The target is subunit D of a V-type ATP synthase from Lactobacillales. Its site is a helical surface where methionines and small nonpolar side chains lie among charged and polar ones.

Target sequence: MEVNHTPTKGNLMQVEKTLRLSKNGHELMDRKRMILMNEIMSLVQKAKKVQEQLKEAYQKAYECLFEAQGEIGLHTIADWAQDVPQSDSLSLKVRSVMGSEVPEVDYQAEAMQPAYSFSQTTTKMDEARIAFEAVKDLEMQLAQVENAAYRLASNIQKTQKRVNALKNITIPQLQDAQRDISSALEEKEREEFTRLKVVKRILTAKDEAQKERMQSEA

Starting minibinder, 67 residues: SKEEKEKILKILRELLKEVRKAAKEGDKDRAQELLIEILFIYIKYARDSDEAIDILYESLKVWKSVQ

Predicted structure:
């Protein structure tokens, strides 16, 4: 920021006004920064709570799926000796859900049970599906909270840069200009006062010389 | 990978130490700069880590204590 140091009363008034506005702006931006930081703390507390809920939901979903697989295994053991995929694809999909993307549990692709199902097996598969839908919902909530925190942090970073520039650059520059302009104006006033004193002495001496001349002619 | 996650956690632990140092010295601006860096690292690299969010939360508490 370039500050005009021209020593005029108008420029001094403008510099003082800009300085006041800059100090007020600094205080307001610092308050905004504090508000946004407290909001981020609230969001982080919420993220911790959602993460705890997610761990519980994930554990329940995993337990439900193993119960469903155990029932399928009892009824299809002879067929499973062939080529049926096992828990490896389930473990991979479960890890993907915890890794921030939201893949669905694909128990229909692993299940051959429509031809071999009992009413209890179908119920256990539905329970597993519902449990993994709860995991999916919590993952979405966590992502939303984290995105909100990211956006607030970006705003804080921008605000912090502006606060630092005002505090360390703009305000000191204006204070220096105010001091320089004030000192220059005072020196100009002193010079003018000195000139007026010299003129007054000349006029006084001229009046006394004329008065003395008139007295001697008389 | 597991090795990459541990490197990130080591960085976060060191940053938390720096936040505590800044807070002990009363350096509000430094504490906030460090806290924002911790937050960005968490969001970008460590969102699935219980330790990382605990570090972030602790860093926020330390930052608040010097305001």
């Amino acid at each position: 920021m370039e500050v005009n140091h021209t020593p005029t009363k108008g420029n001094l008034m403008q510099v003082e006004k800009t300085l006041r506005l800059s100090k007020n702006g600094h205080e307001l931006m610092d308050r905004k920064r504090m508000i946004l930081m407290n909001e981020i703390m609230s969001l982080v507390q919420k993220a911790k709570k959602v993460q705890e809920q997610l761990k519980e939901a994930y554990q329940k979903a995993y337990e439900c799926l193993f119960e469903a697989q155990g029932e399928i295994g009892l009824h299809t053991i002879a067929d499973w000796a062939q080529d049926v995929p096992q828990s490896d694809s389930l473990s991979l999909k479960v890890r993907s859900v915890m890794g921030s993307e939201v893949p669905e549990v694909d128990y229909q692709a692993e299940a051959m049970q429509p031809a071999y199902s009992f009413s209890q097996t179908t119920t256990k598969m539905d329970e597993a599906r519902i449990a993994f839908e709860a995991v999916k919902d919590l993952e979405m909530q966590l992502a939303q909270v984290e995105n909100a925190a990211y956006r607030l942090a970006s705003n804080i970073q921008k605000t912090q840069k502006r606060v630092n520039a005002l505090k360390n650059i703009t305000i000191p520059q204006l204070q220096d200009a105010q001091r320089d302009i004030s000192s220059a104006l005072e020196e100009k006033e002193r010079e003018e006062f000195t000139r007026l004193k010299v003129v007054k002495r000349i006029l006084t001496a001229k009046d006394e010389a004329q008065k003395e001349r008139m007295q001697s002619e008389a | 990978s597991k090795e990459e996650k541990e490197k990130i956690l080591k960085i976060l632990r060191e940053l938390l130490k720096e936040v505590r140092k800044a807070a002990k010295e009363g350096d509000k601006d430094r504490a906030q700069e460090l806290l924002i860096e911790i937050l960005f690292i968490y969001i970008k690299y460590a969102r699935d880590s219980d330790e990382a969010i605990d570090i972030l939360y602790e860093s926020l508490k330390v930052w608040k204590s010097v305001q």

All structures and outcomes here are computed predictions, not laboratory measurements. Each round mutates the best binder so far, called the reference, and is judged against it.

## Round 1

What follows from p.Arg47Asn in the loop and p.Tyr57Trp in helix 3?

Predicted affinity increases, and this becomes the reference. Asn47 keeps a backbone hydrogen bond to target Gln51 but gives up arginine's salt bridge to target Glu146. Trp57 loses tyrosine's hydrogen bond to target Gln45, while extending its packing from target Val44 and Gln45 to Met41.

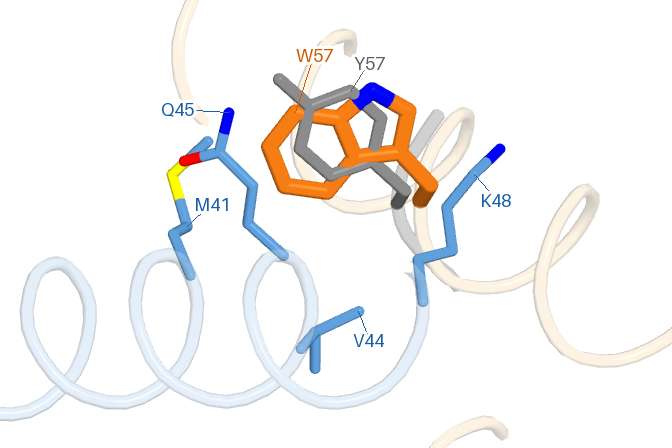
Mutation p.Tyr57Trp, old side chain gray and new orange, with target Met41, Val44, Gln45 and Lys48 in blue. The close-ups each come from a single predicted structure, whose polar contacts are dashed; the text counts only contacts that most of the models share.

## Round 2

How do p.Asp29Tyr in helix 2 and p.Ile53Thr in helix 3 fare?

They are predicted to weaken binding greatly. Tyrosine cannot make Asp29's salt bridge to target Lys167, and threonine offers less nonpolar surface to target Ala47 and Lys48. Either loss could matter, but the complex cannot be modelled reliably.

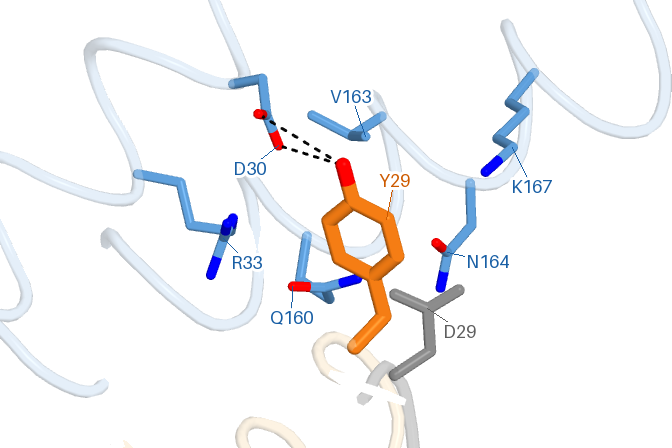
Mutation p.Asp29Tyr with target Arg33, Gln160 and Lys167.

## Round 3

What do p.Phe40Leu in helix 2 and p.Asn47Gln in the loop do?

The calculation disfavors them. Leu40 holds target Tyr150 but, unlike phenylalanine, misses target Ala153. Gln47 adds packing against target Glu146, and binder Ile36 against target Ile156 and Gln157, apparently without compensating.

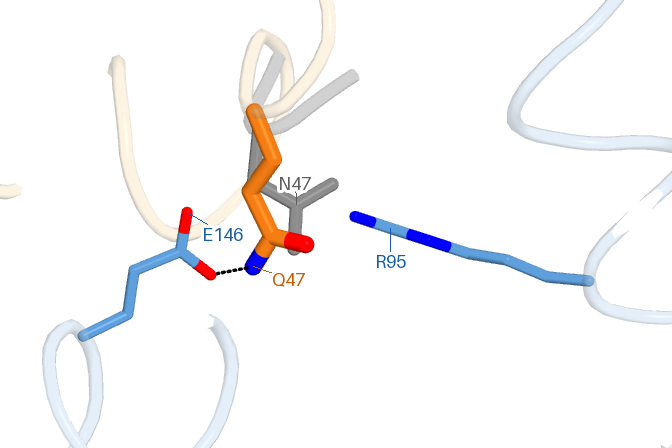
Mutation p.Asn47Gln with target Arg95 and Glu146.

## Round 4

What happens with the reversion p.Trp57Tyr alone?

Predicted affinity decreases, which supports a contribution from tryptophan in round 1. The binder's placement is uncertain, but the smaller ring probably covers less of the patch formed by target Met41, Val44 and Gln45.

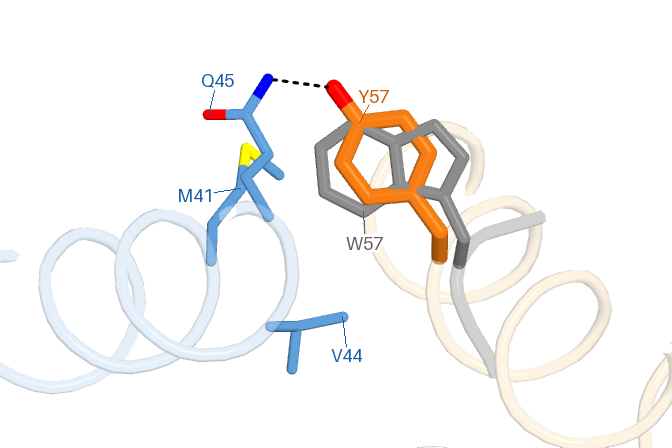
Mutation p.Trp57Tyr with target Met41, Val44 and Gln45.

## Round 5

How does the complex respond to p.Gln32Phe in helix 2 with p.Trp57Leu?

The pair is predicted to destabilize it severely, and no dependable structure emerges. Phenylalanine cannot reproduce Gln32's hydrogen bonds to target Arg33 and Gln160, and leucine lacks tryptophan's broad packing face. Their effects cannot be separated.

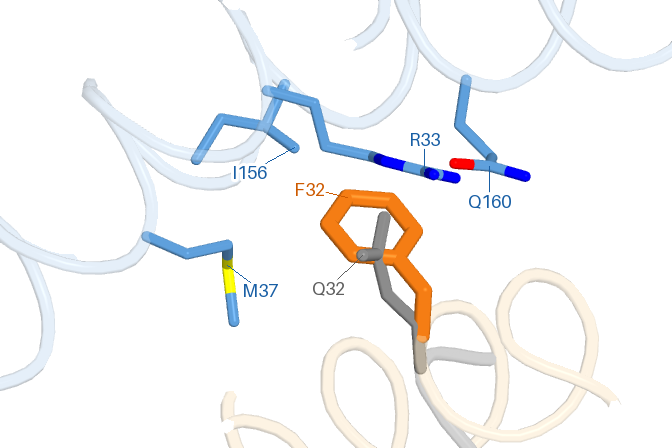
Mutation p.Gln32Phe with target Arg33, Met37, Ile156 and Gln160.

## Round 6

What comes of p.Asp50Lys and p.Ile53Phe, both in helix 3?

They are predicted to strengthen binding and are carried forward. Position 50 loses its salt bridge to target Lys55, while position 53 trades target Ala47 for Val44 and stays against Lys48. Binder Phe40 gains target Gln157, but binder Asp54 loses its salt bridge to target Lys48. These mixed changes do not clearly explain the gain.

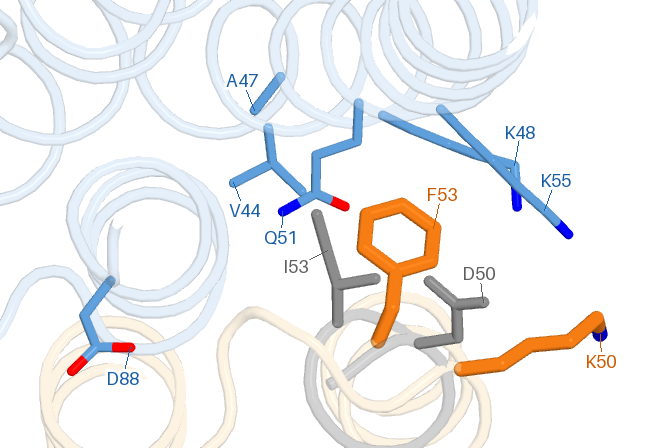
Mutations p.Ile53Phe and p.Asp50Lys with target Val44, Ala47, Lys48 and Lys55.

## Round 7

Where do p.Lys44Phe in helix 2 and p.Asn47Lys in the loop lead?

Predicted affinity decreases sharply. In the reference, Lys44 lies against target Tyr150 and Asn47 makes its backbone hydrogen bond to target Gln51. The mutant's arrangement is too uncertain to show which contact suffers.

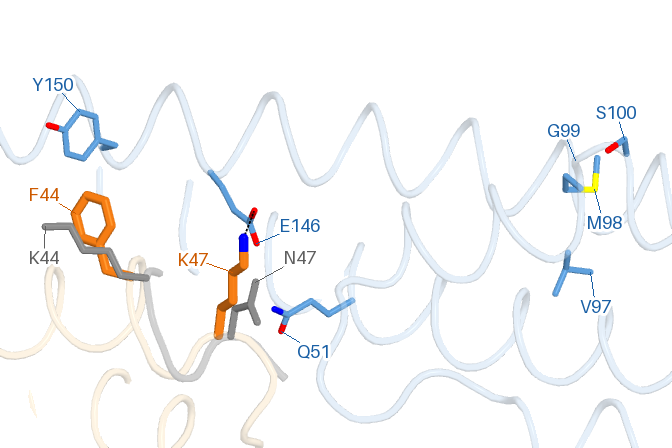
Mutations p.Asn47Lys and p.Lys44Phe with target Gln51, Glu146 and Tyr150.

## Round 8

What does p.Asn47Arg, restoring the starting loop residue, do?

It is predicted to weaken binding. Arginine keeps the backbone bond and regains the salt bridge to target Glu146, yet binder Tyr42 loses its hydrogen bond to target Gln51. A long side chain here may disturb its neighbors more than the charge pair repays.

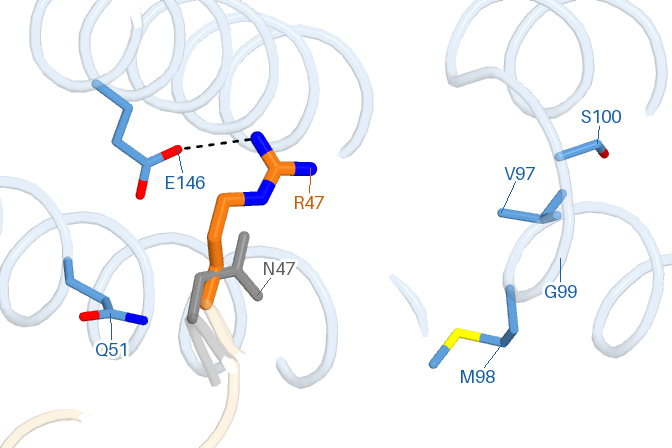
Mutation p.Asn47Arg with target Gln51 and Glu146.

## Round 9

How does the neighboring loop mutation p.Asp48Ser fare?

Predicted affinity is essentially unchanged, so the reference stays. Aspartate has no lasting target contact and serine only grazes target Ser96, suggesting that neither contributes much.

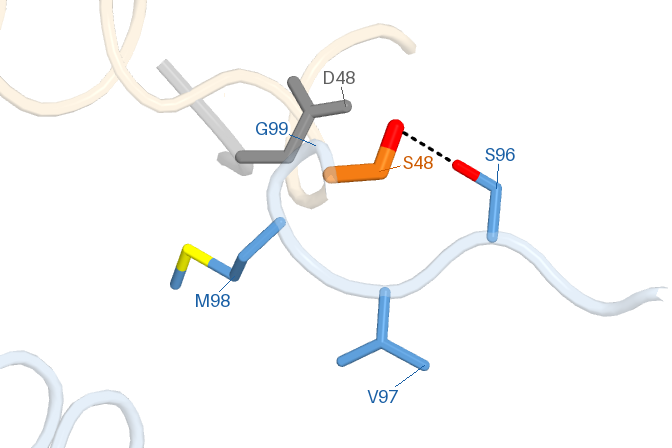
Mutation p.Asp48Ser with target Ser96, Val97, Met98 and Gly99.

## Round 10

What is the effect of p.Lys61Asp in helix 3?

It is predicted to destabilize the complex. Neither residue steadily touches the target, so the effect is probably indirect, perhaps through aspartate's poor fit in helices. Binder Leu56 shifts from target Val44 to Met41, binder Trp57 also leaves Val44, and binder Tyr42 loses its hydrogen bond.

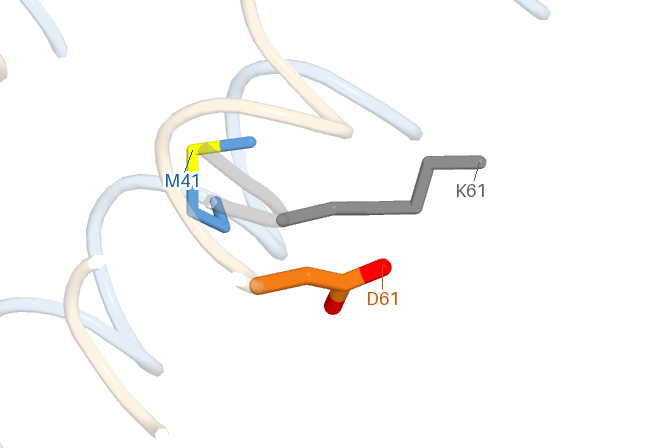
Mutation p.Lys61Asp with target Met41.

## Round 11

What does the calculation make of p.Asn47Met in the loop?

It disfavors the mutation. Methionine rests against target Glu146, but binder positions 47 and 42 both lose their hydrogen bonds to target Gln51, and binder Trp57 and Leu60 leave target Val44. Again, a longer side chain seems to unsettle nearby contacts.

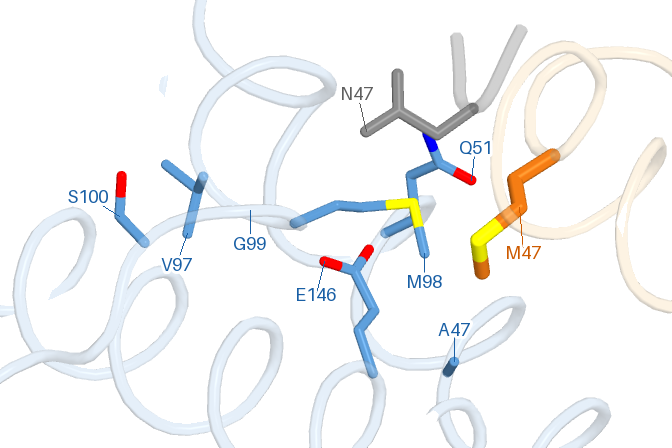
Mutation p.Asn47Met with target Gln51, Met98 and Glu146.

## Round 12

What happens when helix 2 takes p.Glu37Leu and p.Phe40Ile?

Binding is predicted to weaken markedly. Position 37 has no stable target partner before or after. Ile40 only brushes target Tyr150, Ala153 and Gln157, where phenylalanine packs, and binder Trp57 and Leu60 lose target Val44. The missing ring is a plausible cause, though it is not tested alone.

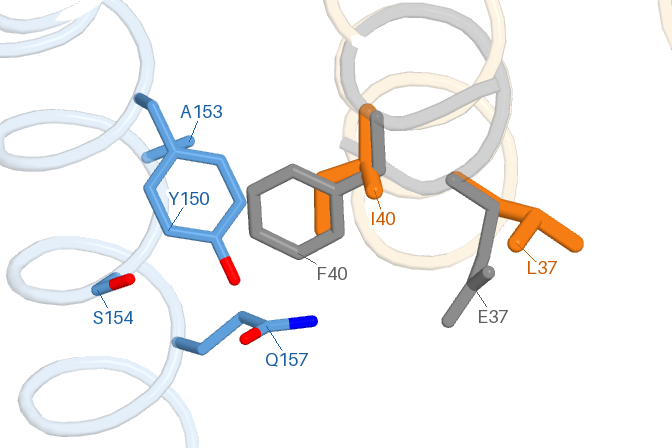
Mutations p.Phe40Ile and p.Glu37Leu with target Tyr150, Ala153 and Gln157.

## Round 13

How does p.Leu56Phe in helix 3 turn out?

It is strongly disfavored by the calculation. Leucine sits against target Val44, and a rigid ring may be too bulky there, although there is no trustworthy model of the mutant to confirm crowding.

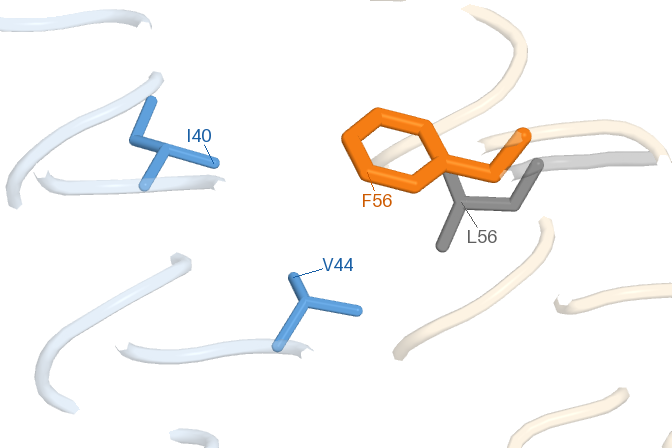
Mutation p.Leu56Phe with target Ile40 and Val44.

## Round 14

What follows from p.Phe53Leu in helix 3?

It is predicted to stabilize the complex and joins the reference. Leucine gives up target Val44, keeps Lys48 and adds Ala47 and Gln51. Binder Asp54 recovers its salt bridge to target Lys48, and binder Tyr42 now hydrogen-bonds to target Glu146. The smaller side chain may let the helices settle together more comfortably.

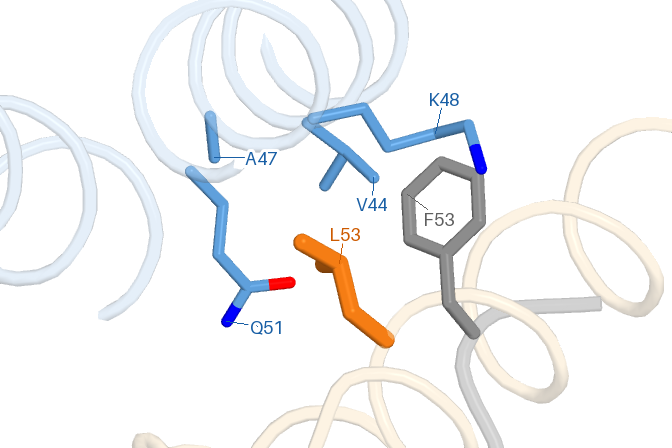
Mutation p.Phe53Leu with target Val44, Ala47, Lys48 and Gln51.

## Round 15

What do p.Lys7Arg in helix 1 and p.Gln32Met in helix 2 do?

Predicted affinity stays about level, and neither is kept. Position 7 makes no persistent target contact either way. Met32 loses glutamine's hydrogen bonds to target Arg33 and Gln160 but adds packing on target Ile156, while binder Asp29 gains a salt bridge to target Arg33. The exchanges appear to cancel.

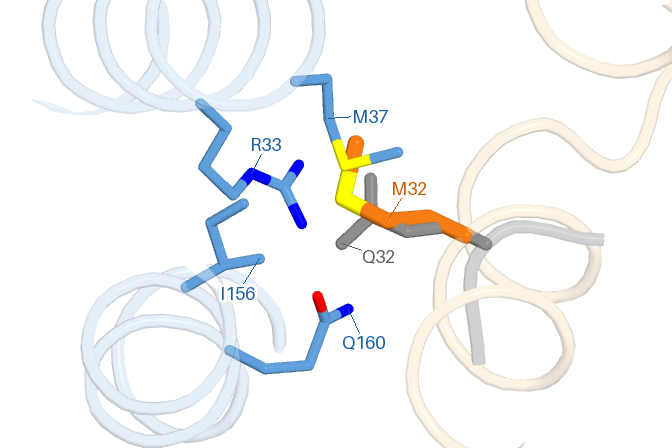
Mutation p.Gln32Met with target Arg33, Met37, Ile156 and Gln160.

## The resulting design

The best design comes from round 14 and carries p.Arg47Asn, p.Asp50Lys, p.Ile53Leu and p.Tyr57Trp. The calculation strongly favors it over the start and models its interface with confidence.

Final sequence: SKEEKEKILKILRELLKEVRKAAKEGDKDRAQELLIEILFIYIKYANDSKEALDILWESLKVWKSVQ

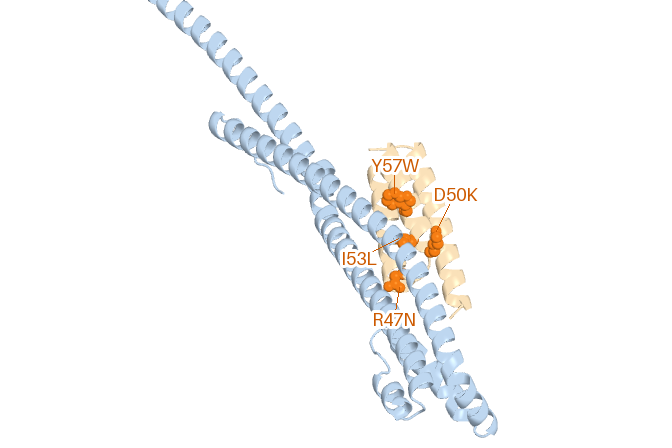
The final complex, target pale blue and binder pale orange, with side chains that differ from the start as orange spheres.

The predictions favor a nonpolar face on helix 3, sized to the surface around target Met41, Val44 and Ala47. That means a broad tryptophan at binder position 57, but leucine rather than phenylalanine at 53 and 56. Binder Leu60 and Trp63 continue this face toward target Met37 and Met34. On helix 2, they appear to favor an aromatic ring at 40 against target Tyr150, Ala153 and Gln157, flanked by binder Ile36, Leu39 and Ile43.

Around this core, the favored design pairs binder Asp29 and Asp54 with target Lys167 and Lys48, and binder Tyr42 with target Glu146. Binder position 32 seems to accept glutamine or methionine, while loop position 47 does best with compact asparagine. Binder Lys50 is never tested alone and sits near the like charge of target Lys48, so it earns no credit of its own.

The predictions argue against long side chains at 47, even one that adds a salt bridge, against smaller residues at 57, and against aspartate at 61, although that position makes no steady contact with the target.